# Side-chain swaps in a minibinder against a Leptospira cupin

The target was a cupin domain-containing protein from Leptospira.

Target sequence: MKLKSKEYLFEKDYGVWATRINNLFSELNQAPFEMAITKISCGETIKKHNHDESEIFILFQGSRLSASINNQTLVLNNGDMIYTDPHEFHEFTNNETEECILFSIWWKQT

Starting binder: VSPEKVEEVRQLLVMEFRIMHRYGFRKPEDIQLFVEGYSLFLMDEQGMTEEQIEKAVEEAMAIVEEEIRRSGGHHHHHH

In silico complex, binder last:
Amino acid sequence: MKLKSKEYLFEKDYGVWATRINNLFSELNQAPFEMAITKISCGETIKKHNHDESEIFILFQGSRLSASINNQTLVLNNGDMIYTDPHEFHEFTNNETEECILFSIWWKQT
Amino acid sequence: VSPEKVEEVRQLLVMEFRIMHRYGFRKPEDIQLFVEGYSLFLMDEQGMTEEQIEKAVEEAMAIVEEEIRRSGGHHHHHH
Repeated sequence: MKLKSKEYLFEKDYGVWATRINNLFSELNQAPFEMAITKISCGETIKKHNHDESEIFILFQGSRLSASINNQTLVLNNGDMIYTDPHEFHEFTNNETEECILFSIWWKQT
Repeated sequence: VSPEKVEEVRQLLVMEFRIMHRYGFRKPEDIQLFVEGYSLFLMDEQGMTEEQIEKAVEEAMAIVEEEIRRSGGHHHHHH
């Protein structure tokens, strides 16, 4: 396989650094979903927002990531997965010193 | 990466494939696109080798395909 790592171009998105995998693998644009990697440093927050897509979030690095889904609070640890329905507000805050790496995939329901 | 990390990823893949099937992402080409994109993340950001990823993906797909086959055939015989 000839997948060679290129440095991801991370951009500021909702207050944190994120990159869409579609930017590095354009064939993914044909899929009915999109995927992203988000890095959340100590003290940073993915700003509260919503959208019309369903989304899955998986915490791959870090621990005790604070999440708020429609004002319900919960804590994610490494390996935890959550799902948000369309239009649910979501916000994530890293209060720990270790950087969190959050993987997400989202799609429009039909 | 460690065998423990590979097992964690395999378990996550099982859940991810279940969700994809539930929400209608059942075409082989869509699943393959997911696997390729996810593999890029796993290699570049999580340090997994191609071999570790192939094993985790193959095992997770087999589990979910069996689950789908069992549920799809379960009810038409007796109810």

All structures and binding effects described here were inferred by computation, not observed experimentally.

## Glu8→Ser and Gln46→Tyr

The binder's Glu8, in helix 1, hydrogen-bonded to the backbone of target Gly79, while Gln46, in helix 2, lay against target Phe60. Together, the swaps made for a far worse predicted binder. Tyr46 still met Phe60, but Ser8 found no lasting partner, the pose shifted, and helix 1 lost contacts with the target's Ile58, Met81 and Trp107. Either swap could have been responsible.

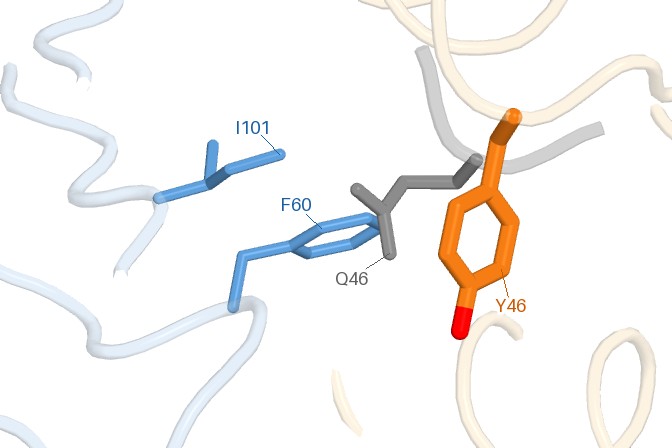
Gln46→Tyr beside target Phe60 and Ile101, with the old side chain gray, the new one orange and target residues blue. Throughout, dashed lines are the polar contacts of just the one model drawn; only those that persist from model to model count as bonds in the text.

## Tyr23→Trp and Leu33→Ile

Binder Tyr23, in helix 1, hydrogen-bonded to target Tyr83 and rested against both it and Trp107. Leu33, in helix 2, nestled among the target's Phe25, Glu27, Leu28, Gln30 and Ala31. The pair yielded a much looser predicted binder, with no reliable pose to inspect. A bulkier ring or a β-branched side chain might each have spoiled the fit.

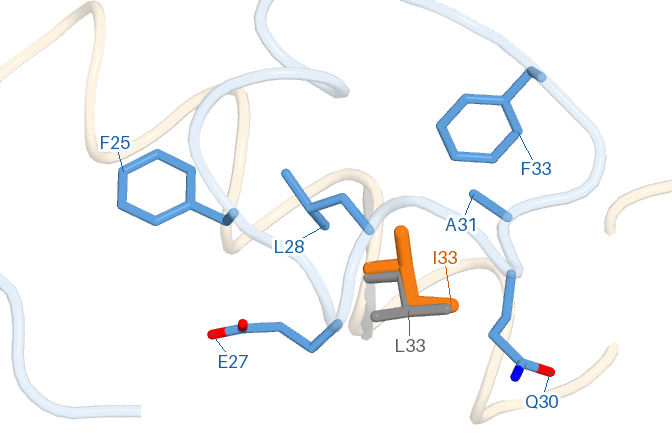
Leu33→Ile among target Phe25, Glu27, Leu28, Gln30, Ala31 and Phe33.

## Leu33→His

This variant changed only Leu33, in that same cradle. The modelled complex was far weaker. His33 kept target Leu28, Gln30 and Ala31 and reached Phe33, but lost Phe25 and Glu27, and several helix 1 contacts disappeared. A flat, polar ring was probably a poor substitute for leucine's shape against these largely nonpolar neighbors.

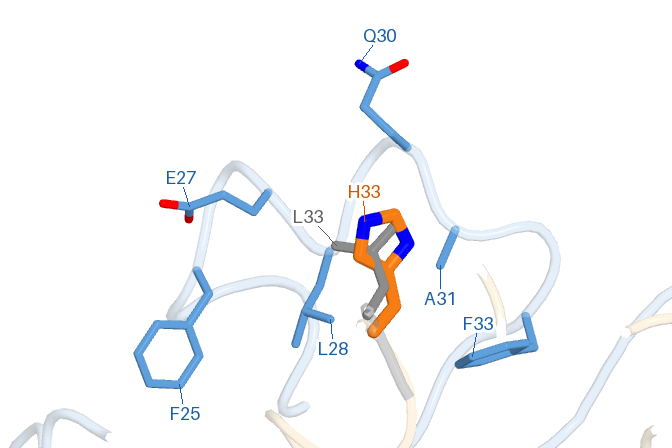
Leu33→His with target Phe25, Glu27, Leu28, Gln30, Ala31 and Phe33.

## Glu8→Arg and Phe34→Gln

Binder Glu8 bonded to the target's Gly79 backbone, and Phe34, in helix 2, sat on target Phe33, Met35 and Ile105. Incorporating both swaps sharply reduced predicted affinity and left the binder's placement uncertain. Putting an amide on that hydrophobic patch was a plausible cause, although the charge reversal at position 8 could not be excluded.

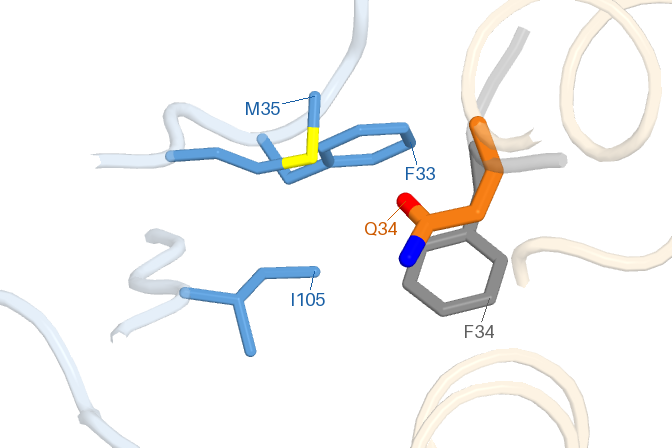
Phe34→Gln beside target Phe33, Met35 and Ile105.

## Glu16→Phe

The binder's Glu16, in helix 1, leaned on target Ile58 and Met81. Phenylalanine there made for a far worse computed binder, and no dependable pose emerged. The surface was hydrophobic, so the trouble may have been the ring's bulk and rigidity.

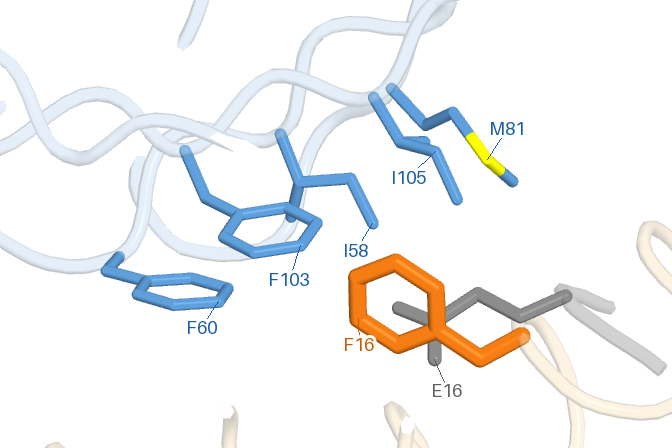
Glu16→Phe near target Ile58, Phe60, Met81, Phe103 and Ile105.

## Phe41→Ile

Binder Phe41, in helix 2, lay against target Ile37, Phe60, Ile101 and Phe103. The swap yielded a looser binder in the prediction. Ile41 reached Ile21 but lost Ile101, and the binder's Glu8 and Glu16 lost their contacts. Phenylalanine's shape seemed to suit this partly aromatic pocket better.

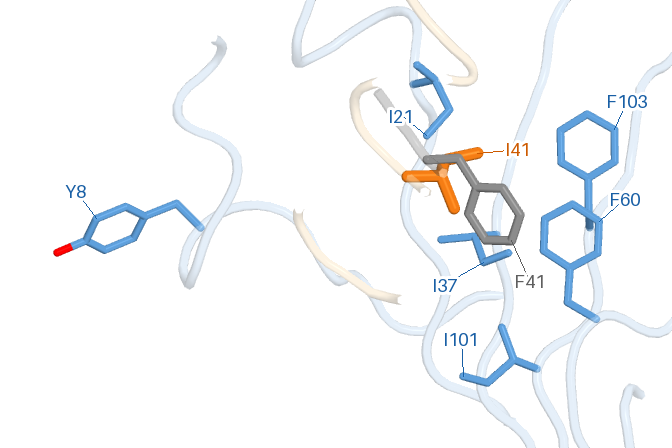
Phe41→Ile among target Tyr8, Ile21, Ile37, Phe60, Ile101 and Phe103.

## Leu40→Val and Phe41→Trp

Next to Phe41 and its pocket, binder Leu40 touched target Leu24 and made a backbone hydrogen bond to target Tyr8. With both swaps introduced, the predicted complex was weaker. Val40 met the target's Tyr8 and Phe25. Trp41 took over the bond to Tyr8 and kept Ile37 and Phe60, but lost Ile101 and Phe103. The indole may have fitted the pocket poorly, though valine's share was unknown.

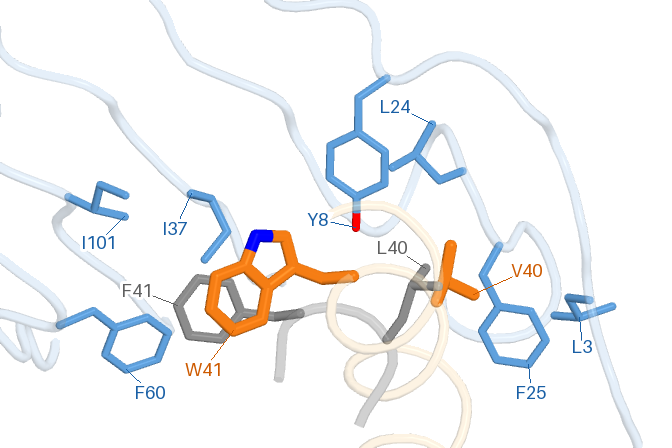
Leu40→Val and Phe41→Trp with target Leu3, Tyr8, Leu24, Phe25, Ile37, Phe60 and Ile101.

## Met15→Val

The binder's Met15, in helix 1, touched target Met81. Valine left predicted affinity essentially unaltered, and the swap was not kept. Val15 still reached Met81, and although a few contacts lapsed elsewhere, a smaller nonpolar side chain apparently sufficed.

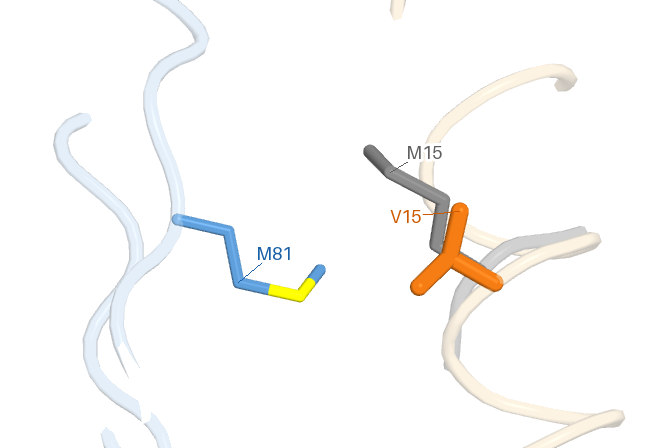
Met15→Val beside target Met81.

## Glu16→Asp

This swap shortened the binder side chain resting on target Ile58 and Met81. It made for a worse predicted binder. Asp16 only grazed Ile56, Ile58 and Met81. Removing a methylene probably cost nonpolar contact while leaving a charge beside a hydrophobic surface.

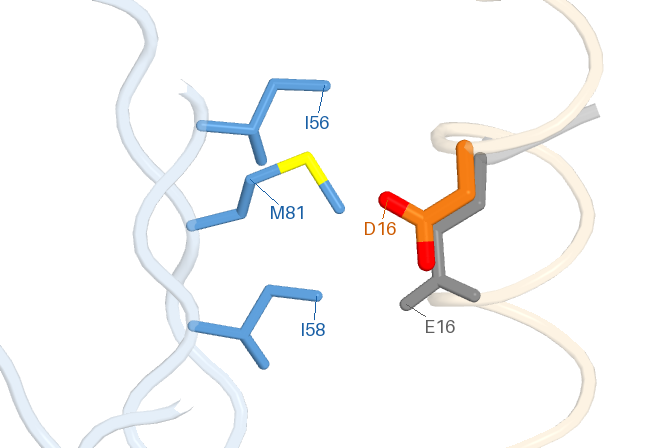
Glu16→Asp near target Ile56, Ile58 and Met81.

## Tyr23→His

Binder Tyr23 lay against target Tyr83 and Trp107, hydrogen-bonding to the former. Histidine yielded a tighter predicted binder, which became the best design so far. His23 preserved those interactions and added a hydrogen bond to target Gln109. Its compact ring, with nitrogens able to donate and accept, seemed well matched to a site both aromatic and polar.

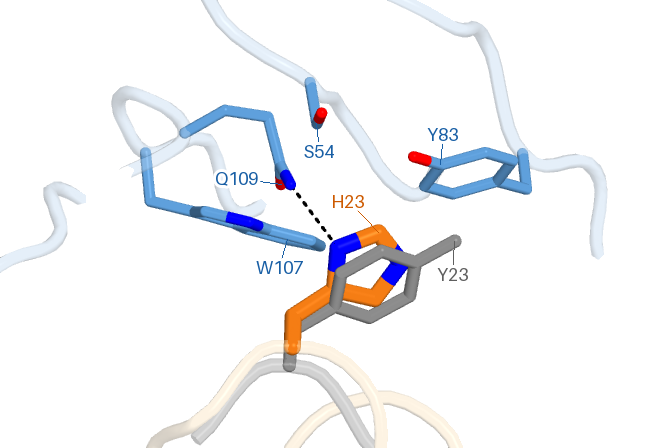
Tyr23→His with target Ser54, Tyr83, Trp107 and Gln109.

## Glu16→Met and Gln46→Met

In the His23 design, Glu16 rested on target Ile58 and Met81, and Gln46 on target Phe60. With both methionines introduced, the modelled complex was weaker, and the pair was dropped. Met16 spread onto Ile56 and Ile105 as well, and Met46 kept Phe60, but binder His23 lost its hydrogen bond to Tyr83. That loss may have mattered, though the contacts did not settle which swap was at fault.

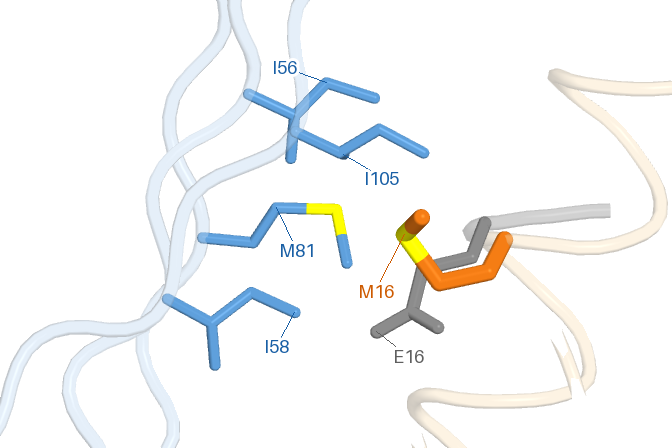
Glu16→Met among target Ile56, Ile58, Met81 and Ile105.

## Glu16→Met and Glu45→Phe

Here the swap at Glu16, over target Ile58 and Met81, was paired with one at binder Glu45, in helix 2, which formed a salt bridge with target Lys39. Incorporating both greatly boosted predicted affinity, and the variant became the best design so far, carrying Met16, His23 and Phe45 forward.

Phe45 traded the salt bridge for packing against target Tyr8, Phe10 and Ile37, and Met16 added Phe103 to its neighbors. Binder Met20 and Phe25 reached target Ile105, and His23 gained a backbone hydrogen bond to Trp107. Replacing charges with nonpolar groups on hydrophobic surfaces probably helped. Met16 had also appeared in the weaker preceding variant, which hinted at Phe45's importance, but neither was tested alone.

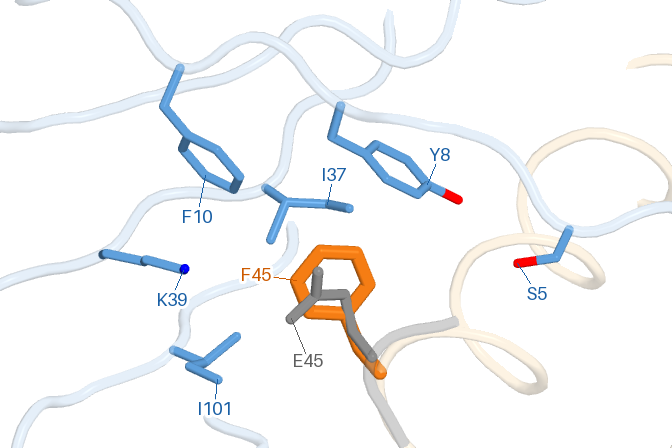
Glu45→Phe with target Ser5, Tyr8, Phe10, Ile37, Lys39 and Ile101.

## Phe25→Leu and Gln46→Met

The binder's Phe25, in the loop between helices 1 and 2, touched target Phe33, Ile105 and Trp107, while Gln46 touched Phe60. The swaps made for a practically unchanged predicted binder and were not adopted. Leu25 retained only Trp107, and Met46 stayed on Phe60. The lost packing was either dispensable or offset by the methionine.

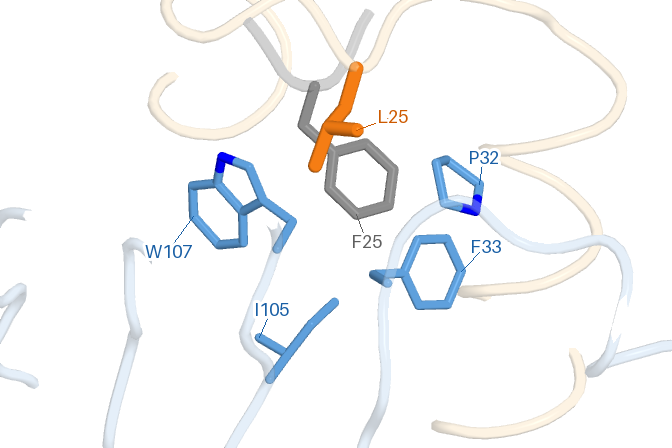
Phe25→Leu near target Pro32, Phe33, Ile105 and Trp107.

## Phe25→Tyr and Phe45→Leu

Binder Phe25 lay on target Phe33, Ile105 and Trp107, and Phe45 on target Tyr8, Phe10 and Ile37. These swaps yielded a far looser computed binder. Tyr25 kept Trp107, met Pro32 and hydrogen-bonded to the Lys108 backbone, but left Phe33 and Ile105. Leu45 held only Ile37, and binder His23 lost its backbone bond to Trp107. New hydrogen bonds, including those from binder Lys5, apparently could not repay these losses, which could not be pinned on one swap.

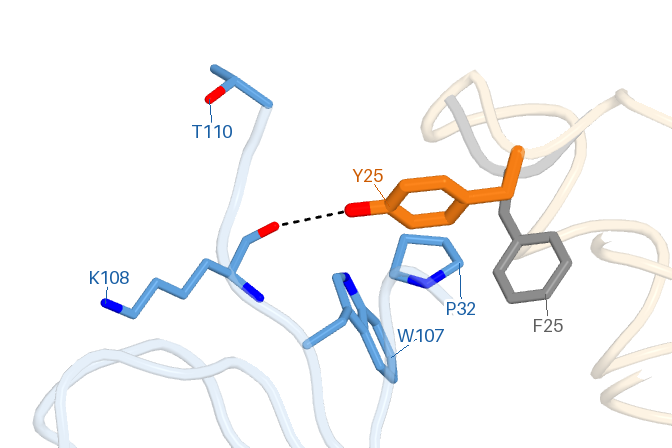
Phe25→Tyr with target Pro32, Trp107, Lys108 and Thr110, the old binder laid onto the new pose.

## Glu8→Pro and Leu33→Ala

By now binder Glu8 only brushed target Asn78 and Gly79, whereas Leu33 sat against target Glu27, Leu28, Ala31 and Phe33. With both swaps introduced, the predicted complex was much weaker. Pro8 made no persistent contact, and Ala33 scarcely reached the target's Leu28, Phe33 and Met35. Alanine probably left the cradle underfilled, and proline may also have disturbed helix 1.

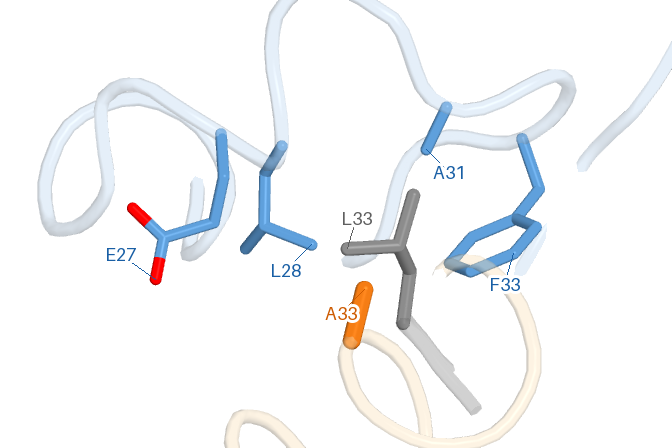
Leu33→Ala among target Glu27, Leu28, Ala31 and Phe33.

## Glu36→Asp and Phe45→Ser

Binder Glu36, in helix 2, touched target Phe25, and Phe45 covered target Tyr8, Phe10 and Ile37. Incorporating the swaps reduced predicted affinity. Asp36 kept its neighbor, but Ser45 merely skimmed Ile101, and helix 2 lost contacts with target Leu3 and Lys6. Losing the aromatic ring was the likelier cause, though it was not isolated.

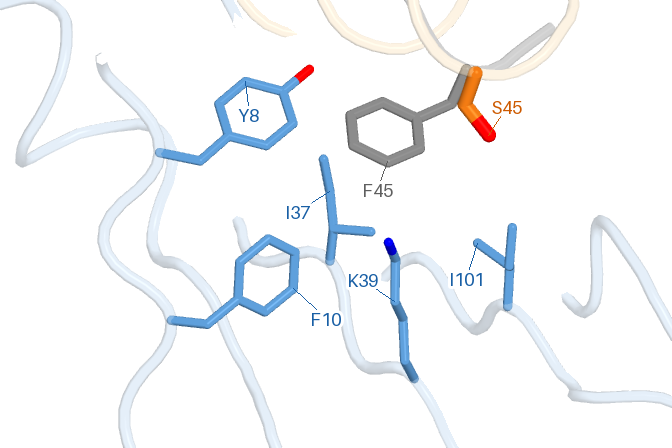
Phe45→Ser near target Tyr8, Phe10, Ile37, Lys39 and Ile101.

## The overall best design

The best design carried Glu16→Met, Tyr23→His and Glu45→Phe. It was predicted to bind far better than the starting binder, with a confidently modelled interface.

Final binder: VSPEKVEEVRQLLVMMFRIMHRHGFRKPEDIQLFVEGYSLFLMDFQGMTEEQIEKAVEEAMAIVEEEIRRSGGHHHHHH

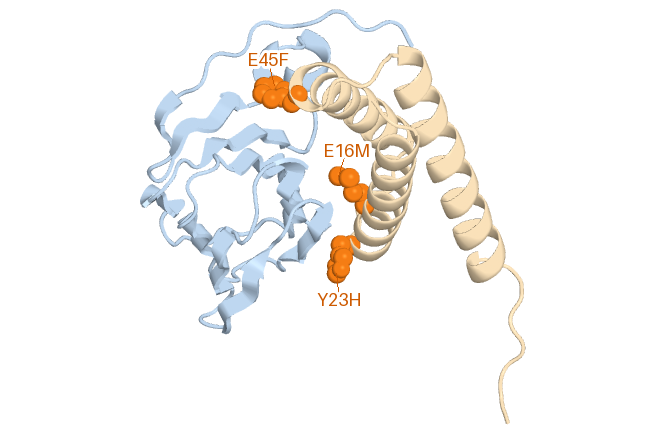
The whole final complex, with the target pale blue, the binder pale orange and side chains that differ from the start shown as orange spheres.

## What this target wants from a binder

The predictions favored nonpolar side chains of the right shape across the target's hydrophobic strands. In helix 1, binder Leu12, Met15, Met16, Ile19 and Met20 covered a surface including target Ile56, Ile58, Met81 and Ile105. Position 15 tolerated valine, while position 16 fared best with flexible methionine, at least alongside Phe45, and poorly with aspartate or phenylalanine. At position 23, histidine was preferred, combining ring packing with hydrogen bonds to target Tyr83 and Gln109.

In helix 2, the predictions favored leucine at 33 and phenylalanine at 41 and 45, where the ring outdid variants with a salt bridge or a smaller side chain. The evidence at 45, like that for keeping Phe34, came only from paired swaps. Binder Asp44 supplied hydrogen bonds to target Ser5, Lys6 and Tyr8, but was never varied.

The changes to avoid, by these predictions, were shrinking or reshaping the hydrophobic anchors, placing polar groups on nonpolar patches, and adding bulk simply because a site was hydrophobic.